Scientist: How does a nanobody grip a surface where charged side chains lie among hydrophobic patches? That is the problem on these helices, strands and loops of arylmalonate decarboxylase from Pseudomonadota.

The target sequence is MANAETNSGRGKGYGWRLSLGMLLPSSNPVAEPELTRMLPEGVSLLTTRLKLAGSSREELLGMTGQIEGAVPLLCDAGVDRIVFNCTAVSTFDVEMGNMLRQRIEKIAARPATSTADGVIAGLKALGAKRIALITPYISSVVERETAFLEHHGFEVVRAVGRDLDEGKAMSSVEPGQWYRWALDHAGCGADVYFLSCTAIRVIDIVATLERDLGVPVLTSNQAMFWWCLRNAGLNDSPEAFGRLFTKHLPA

The starting nanobody is AVQLQASGGGFVQPGGSLRLSCAASGFALGFRGAGWFRQAPGKEREFVSAINEHGDSTLYADSVKGRFTISRDNSKNTVYLQMNSLRAEDTATYYCAAIWMNPDLVESQGNVLYWGQGTQVTVSS

Here is the predicted structure of the unmutated complex.
Amino acid sequence: MANAETNSGRGKGYGWRLSLGMLLPSSNPVAEPELTRMLPEGVSLLTTRLKLAGSSREELLGMTGQIEGAVPLLCDAGVDRIVFNCTAVSTFDVEMGNMLRQRIEKIAARPATSTADGVIAGLKALGAKRIALITPYISSVVERETAFLEHHGFEVVRAVGRDLDEGKAMSSVEPGQWYRWALDHAGCGADVYFLSCTAIRVIDIVATLERDLGVPVLTSNQAMFWWCLRNAGLNDSPEAFGRLFTKHLPA
Amino acid sequence: AVQLQASGGGFVQPGGSLRLSCAASGFALGFRGAGWFRQAPGKEREFVSAINEHGDSTLYADSVKGRFTISRDNSKNTVYLQMNSLRAEDTATYYCAAIWMNPDLVESQGNVLYWGQGTQVTVSS
């Protein structure tokens, strides 16, 4: 991280290292608490929510229609960068990921990224090739996400869903249930376990699950936030939130 | 639509110079690092140079250090590659790229977000 990279567009208020703007599905009560646990000193998170109640194709695509109205609200607060934080929409296909970035950057005149960008980068950083994809989703979402990961050169050796289509239903699954369910799929030949979805409560189990599986664990909120920090030139590496943060930098 | 349009290629004698340009449309190149890669016939695409979004940090492949200079003009949404002291070994299709500047990833070319169309550089006597 070079000192010549300026702090001139940041450094006011609680986000003096980075003020991150997040677009988040309105039904998601999980991402903000999880990110709050991961926030290092001088990094702030500001959220504008996008209406989303379920996970049908029409609902997921319809949520993107709200970007132009929502992004200015984050811009009013002076955020440095914006992330579209929804796994299902950002992994819909490659065109969707590009469209999300382009539309947000056009409105905001500042860098944008998405959950999918962070997931793909995180998998590459972990050296992953064979993925166990563990999700809350209905089968149509699981299938699209599998195709998305395979398009990026990963082999999905296990893909499962809990057939849930609402954020409240997804968030009601206890962390221990995710832990046990992932272990039920131990030994499937995966070199990474991806617990996919921004609305599932998994950040606190990552380190324990990695120890018990013997391979890295990636989550949507973890990967997205790691990616946002690194793209902002921030090298914070909290040990509590898994090997993704510590694998690539000295402690 | 996102596009990166590379230009400035051509035929040049050994020891000559060329300046490549890469103009971006559909996104702001200044939000990203930018880079140049090249691919000779029958070979894999290889890294040539990268520059961060502000233009104050650069990286070069060993084979081009001291001869090539990467630069950018964010007001024109454009990245450049000045190629001096050209050699036959520099003959390749040159591709510009928008890249993520992420220090956790070992390979800077592994962070390519958008590829440009290639421009041919031929160095021959």

Colleague: Every structure and binding effect here is a computed estimate, untested by experiment. Numbering runs sequentially along each chain, without an antibody scheme. Each mutant is compared with the parent sequence, the best design up to that point.

Scientist: What does Gly110Asp do in CDR3?

Colleague: It ranks far worse. The glycine grazes target Lys124, so an acid looks complementary, yet the mutant has no reliable binding pose. The contacts don't explain why.

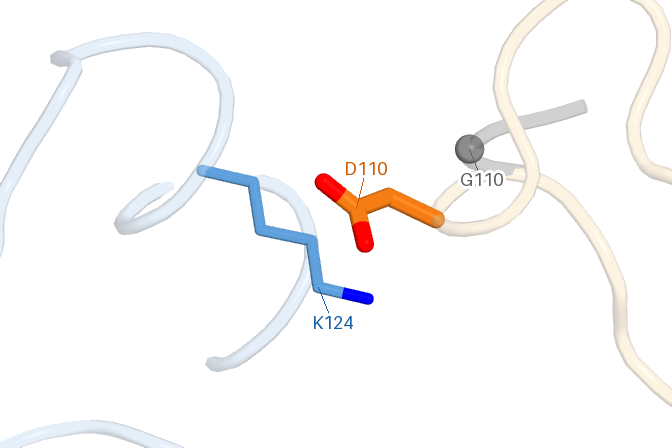
Gly110Asp overlaid on the parent pose near target Lys124, with the old residue gray, the new orange and the target blue. Only one of the repeated predictions is pictured each time, with dashes for its possible hydrogen bonds; the discussion ignores those that don't recur across predictions.

Scientist: And Leu105Met, in the same loop?

Colleague: That is predicted to be advantageous and is carried forward. Leucine rests against target Ala125, whereas methionine only brushes target Ala121 and Lys124. However, binder Trp100 gains packing with target Asp117, and the backbone of binder Met101 gains a hydrogen bond to target Asn231. The flexible, unbranched methionine may let the loop settle better.

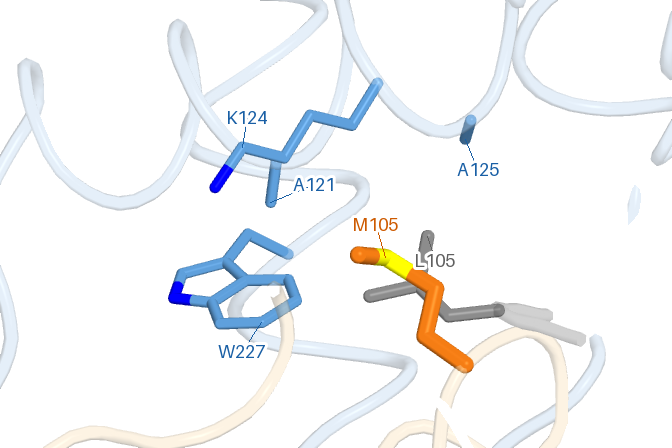
Leu105Met beside target Ala121, Lys124, Ala125 and Trp227.

Scientist: What about Tyr114Glu, at the end of CDR3?

Colleague: The prediction is severe damage. Tyrosine lightly touches target Asn98, Arg101 and Gln102, and with glutamate no convincing complex emerges. A negative charge apparently cannot replace the ring, even beside an arginine.

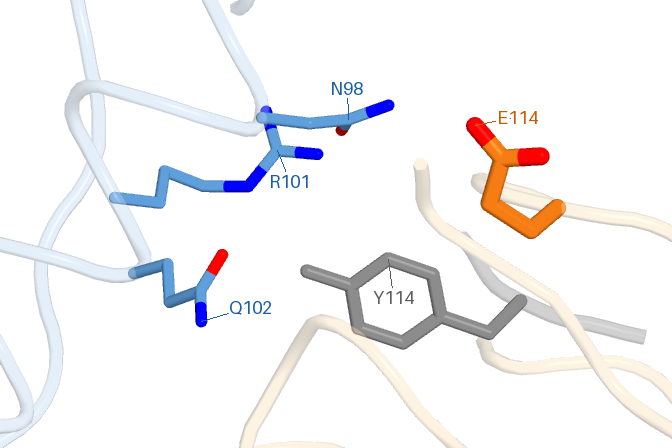
Tyr114Glu with target Asn98, Arg101 and Gln102.

Scientist: How does Phe31Tyr + Arg32Phe + Glu53Gly + Met101Phe fare, across all three CDRs?

Colleague: It ranks far worse, with no dependable pose. In the parent sequence, Phe31 lies against target Glu105, Ala109, Arg110 and Pro111. Binder Arg32 and Glu53 form salt bridges with target Glu105 and Arg81, respectively, and Met101 has its backbone hydrogen bond. Removing both charges could matter, but no substitution can be blamed individually.

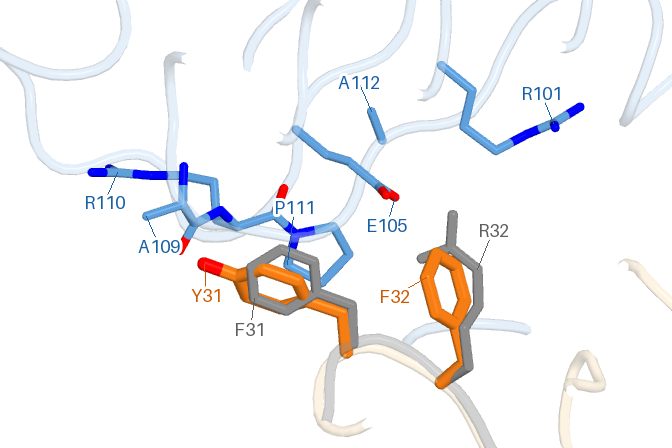
Phe31Tyr + Arg32Phe overlaid on the parent pose near target Glu105, Arg110 and Pro111.

Scientist: What happens with Leu113Phe in CDR3?

Colleague: It is predicted to be highly damaging. Leucine just reaches target Arg101, while the phenylalanine mutant cannot be placed confidently. The larger ring may not fit there.

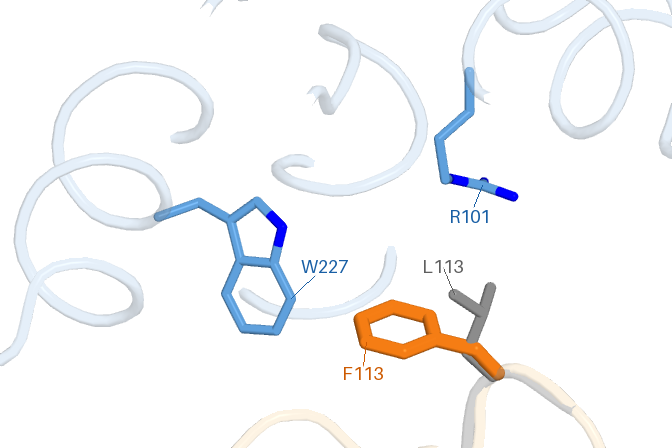
Leu113Phe overlaid on the parent pose near target Arg101 and Trp227.

Scientist: And Pro103Glu, earlier in that loop?

Colleague: This mutant ranks far worse. Proline skims target Arg230 and Asn235, and glutamate leaves the pose unresolved. Proline restricts the backbone, so its value may lie in shaping CDR3.

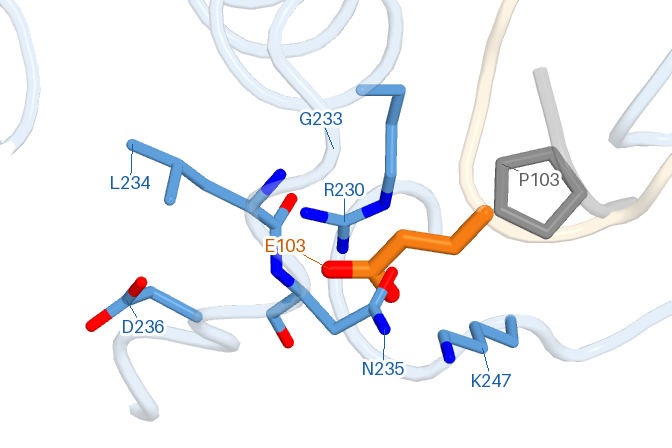
Pro103Glu overlaid on the parent pose near target Arg230 and Asn235.

Scientist: What does Trp100Tyr do in CDR3?

Colleague: Heavy damage is predicted. Tryptophan packs against target Arg101, Thr113, Asp117, Trp227 and Asn231, whereas tyrosine yields no trustworthy pose. Its single ring probably cannot span the surface that the indole covers.

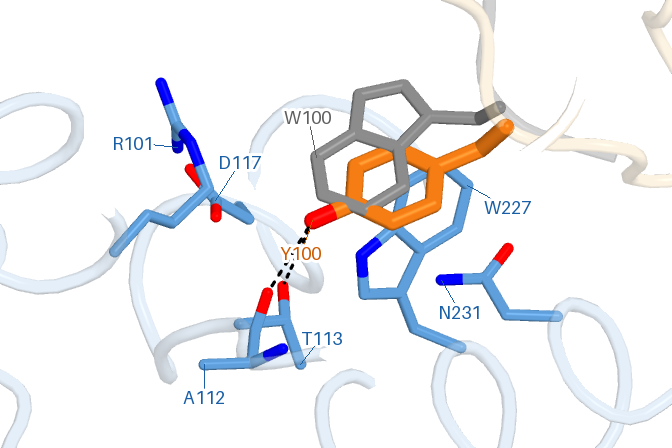
Trp100Tyr among target Arg101, Thr113, Asp117, Trp227 and Asn231.

Scientist: How about Ala28Thr + His54Lys + Asp104Leu + Gly110Asp?

Colleague: Together they rank better and become the parent sequence. Binder positions 28 in CDR1 and 54 in CDR2 make no steady contact before or after. The pose shifts: Asp104 lies against target Lys247, while its leucine replacement grazes target His248 and Pro250. Binder Asp110 now packs against target Lys124, which glycine hardly reaches.

Gly110Asp alone ranks far worse in the starting sequence, so its effect seems to depend on the surrounding residues. None of the four can take sole credit.

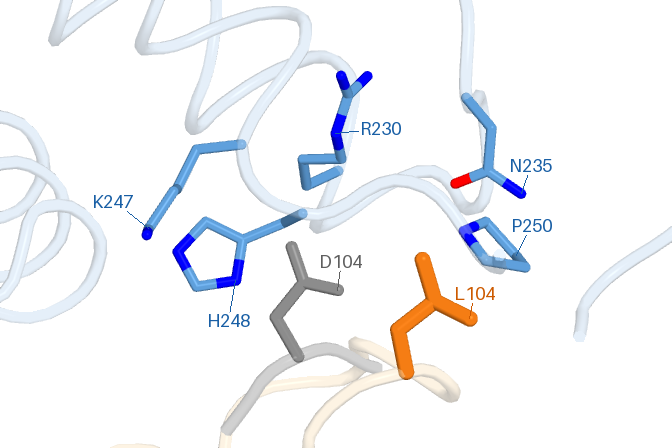
Asp104Leu near target Lys247, His248 and Pro250.

Scientist: And Glu107Thr in CDR3?

Colleague: It is predicted to be advantageous, so it joins the parent sequence. Glutamate has no lasting contact, and threonine only brushes target Ala251. But the pose moves, bringing binder Met101 against target Trp227 and Arg230, and binder Val106 against target Leu249. The benefit plausibly comes from this added packing.

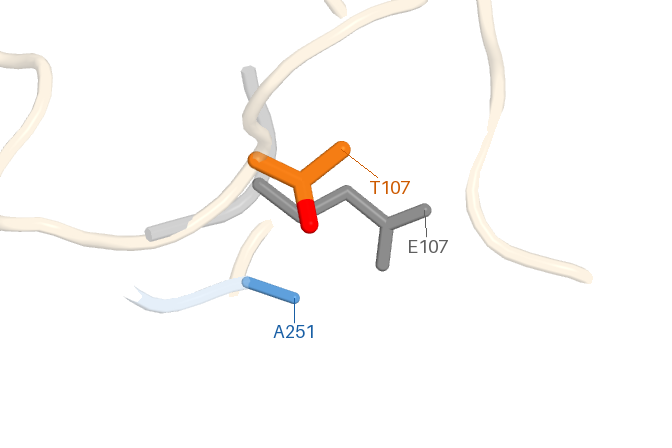
Glu107Thr beside target Ala251.

Scientist: How does Arg32Tyr fare in CDR1?

Colleague: It ranks worse. Despite the like charge of nearby target Arg101, arginine forms a salt bridge with target Glu105 and a hydrogen bond to the backbone of target Ala112. Tyrosine packs against that glutamate and hydrogen-bonds to it, but cannot pair charges.

In the shifted pose, binder Met101 loses target Trp227, Arg230 and Leu249. Binder Asn102 gains target Trp227, and binder Leu104 gains target His248 and Leu249, apparently without making up the loss.

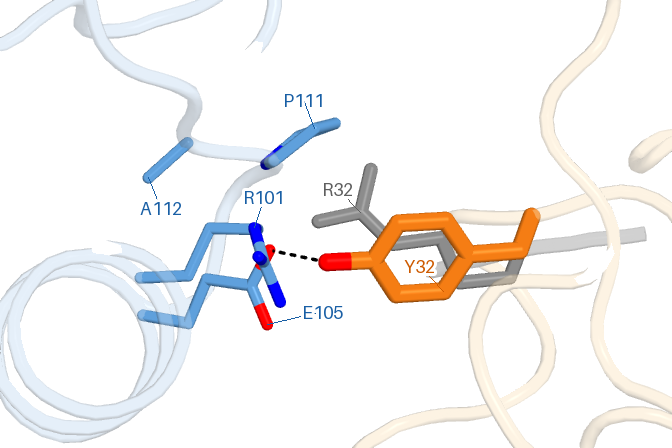
Arg32Tyr with target Arg101, Glu105, Pro111 and Ala112.

Scientist: What about Phe31Thr + Arg32Glu + Val106Ala + Ser108Asn, in CDR1 and CDR3?

Colleague: The set is predicted to be very damaging, with no credible pose. It removes the ring at binder position 31 and puts an acid where arginine pairs with target Glu105. It also shortens the valine against target Leu249 and replaces a serine hydrogen-bonded to the backbone of target Pro250. Repulsion and lost packing could both contribute.

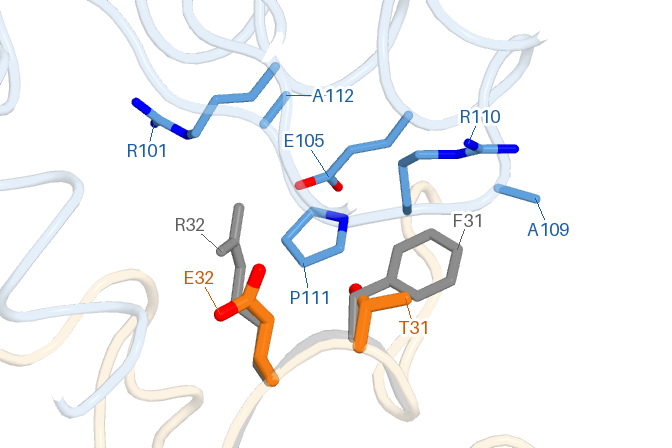
Phe31Thr + Arg32Glu overlaid on the parent pose near target Glu105, Pro111 and Ala112.

Scientist: And Leu113Ile in CDR3?

Colleague: That ranks far worse. Both isomers graze target Arg101, but the pose shifts and binder Met101 loses its packing against target Trp227, Arg230 and Leu249. Taken with the phenylalanine result, this suggests that leucine's particular shape helps position the loop.

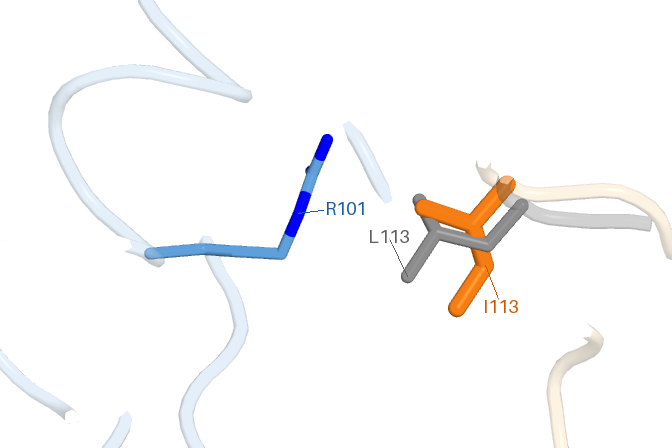
Leu113Ile beside target Arg101.

Scientist: What does Met105Leu + Val106Leu + Asp110Leu + Tyr114Leu do to CDR3?

Colleague: The mutant ranks far worse and lacks a reliable pose. In the parent sequence, Met105 rests on target His248 and Val106 on target Leu249. Binder Asp110 packs against target Lys124 and Pro250, forming a salt bridge with the lysine, while binder Tyr114 hydrogen-bonds to target Arg101. Leucine side chains can supply neither polar interaction, which may be part of the cost.

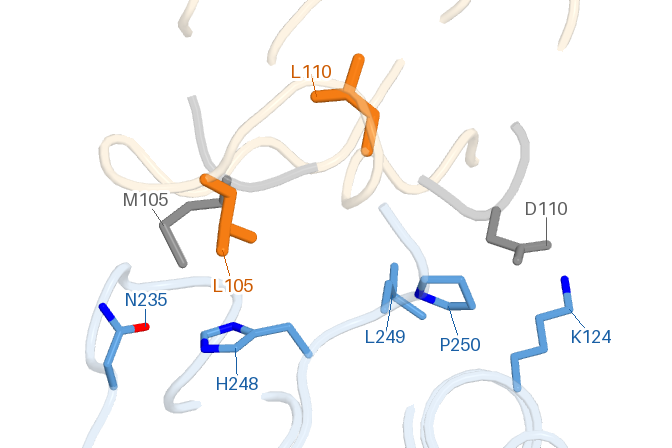
Met105Leu + Asp110Leu overlaid on the parent pose near target Lys124, His248 and Pro250.

Scientist: How does Trp100Tyr fare in this parent sequence?

Colleague: Again it is predicted to be severely damaging. Tryptophan here lies against target Arg101, Asp117 and Trp227, and tyrosine gives no convincing placement. The preference for the larger ring holds in both backgrounds.

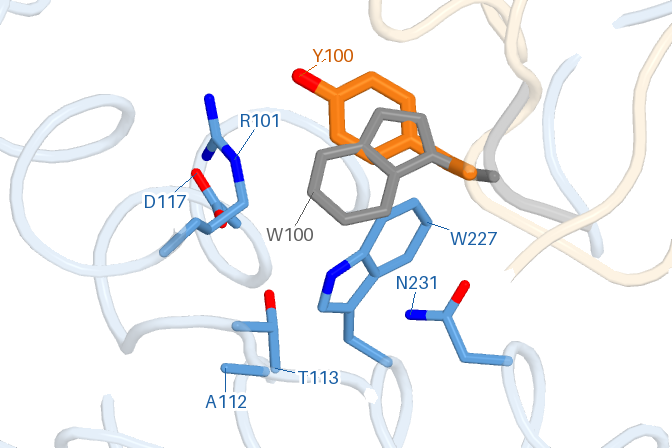
Trp100Tyr with target Arg101, Asp117 and Trp227.

Scientist: And Arg32Ala + Trp100Gln + Asp110Ser + Tyr114Val, in CDR1 and CDR3?

Colleague: It ranks far worse, with no dependable complex. The binder gives up its salt bridges to target Glu105 and Lys124, its indole packing and its hydrogen bond to target Arg101. Earlier single substitutions suggest that binder positions 32, 100 and 114 all matter, but their shares here cannot be separated.

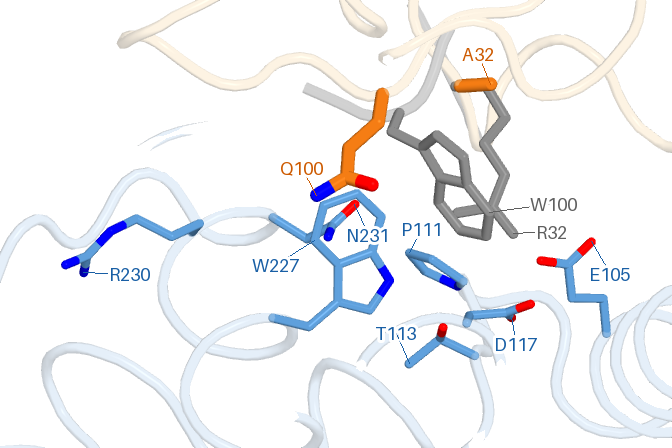
Arg32Ala + Trp100Gln overlaid on the parent pose near target Glu105, Asp117 and Trp227.

Scientist: Which design ranks best overall?

Colleague: The one carrying Ala28Thr + His54Lys + Asp104Leu + Leu105Met + Glu107Thr + Gly110Asp. It ranks far better than the start, and its predicted interface is moderately confident.

Its sequence is AVQLQASGGGFVQPGGSLRLSCAASGFTLGFRGAGWFRQAPGKEREFVSAINEKGDSTLYADSVKGRFTISRDNSKNTVYLQMNSLRAEDTATYYCAAIWMNPLMVTSQDNVLYWGQGTQVTVSS

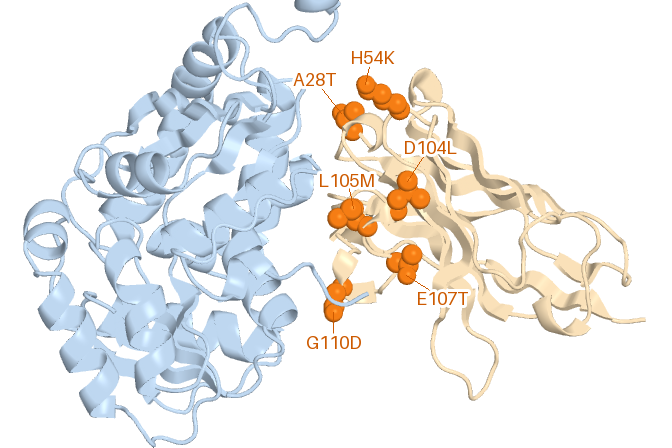
The final complex, with the target pale blue, the binder pale orange and side chains that differ from the start as orange spheres.

Scientist: So what does this target want from a binder?

Colleague: In CDR1, the predictions favor Phe31 against the target loop around Pro111, and positively charged Arg32 paired with target Glu105. In CDR3, they favor the broad ring of Trp100 across target Arg101, Asp117 and Trp227, with Tyr114 hydrogen-bonding to that arginine.

The best model adds hydrophobic packing from binder Met101, Met105 and Val106 around target Trp227, His248 and Leu249. It also has binder Ser108 hydrogen-bonded to the target backbone and Asp110 paired with target Lys124, though that acid is favored only in combination.

The predictions argue against shrinking binder Trp100, removing the charge at 32 or putting glutamate at 114. They also favor keeping binder Pro103 and Leu113, which make little contact but may hold the loop in shape.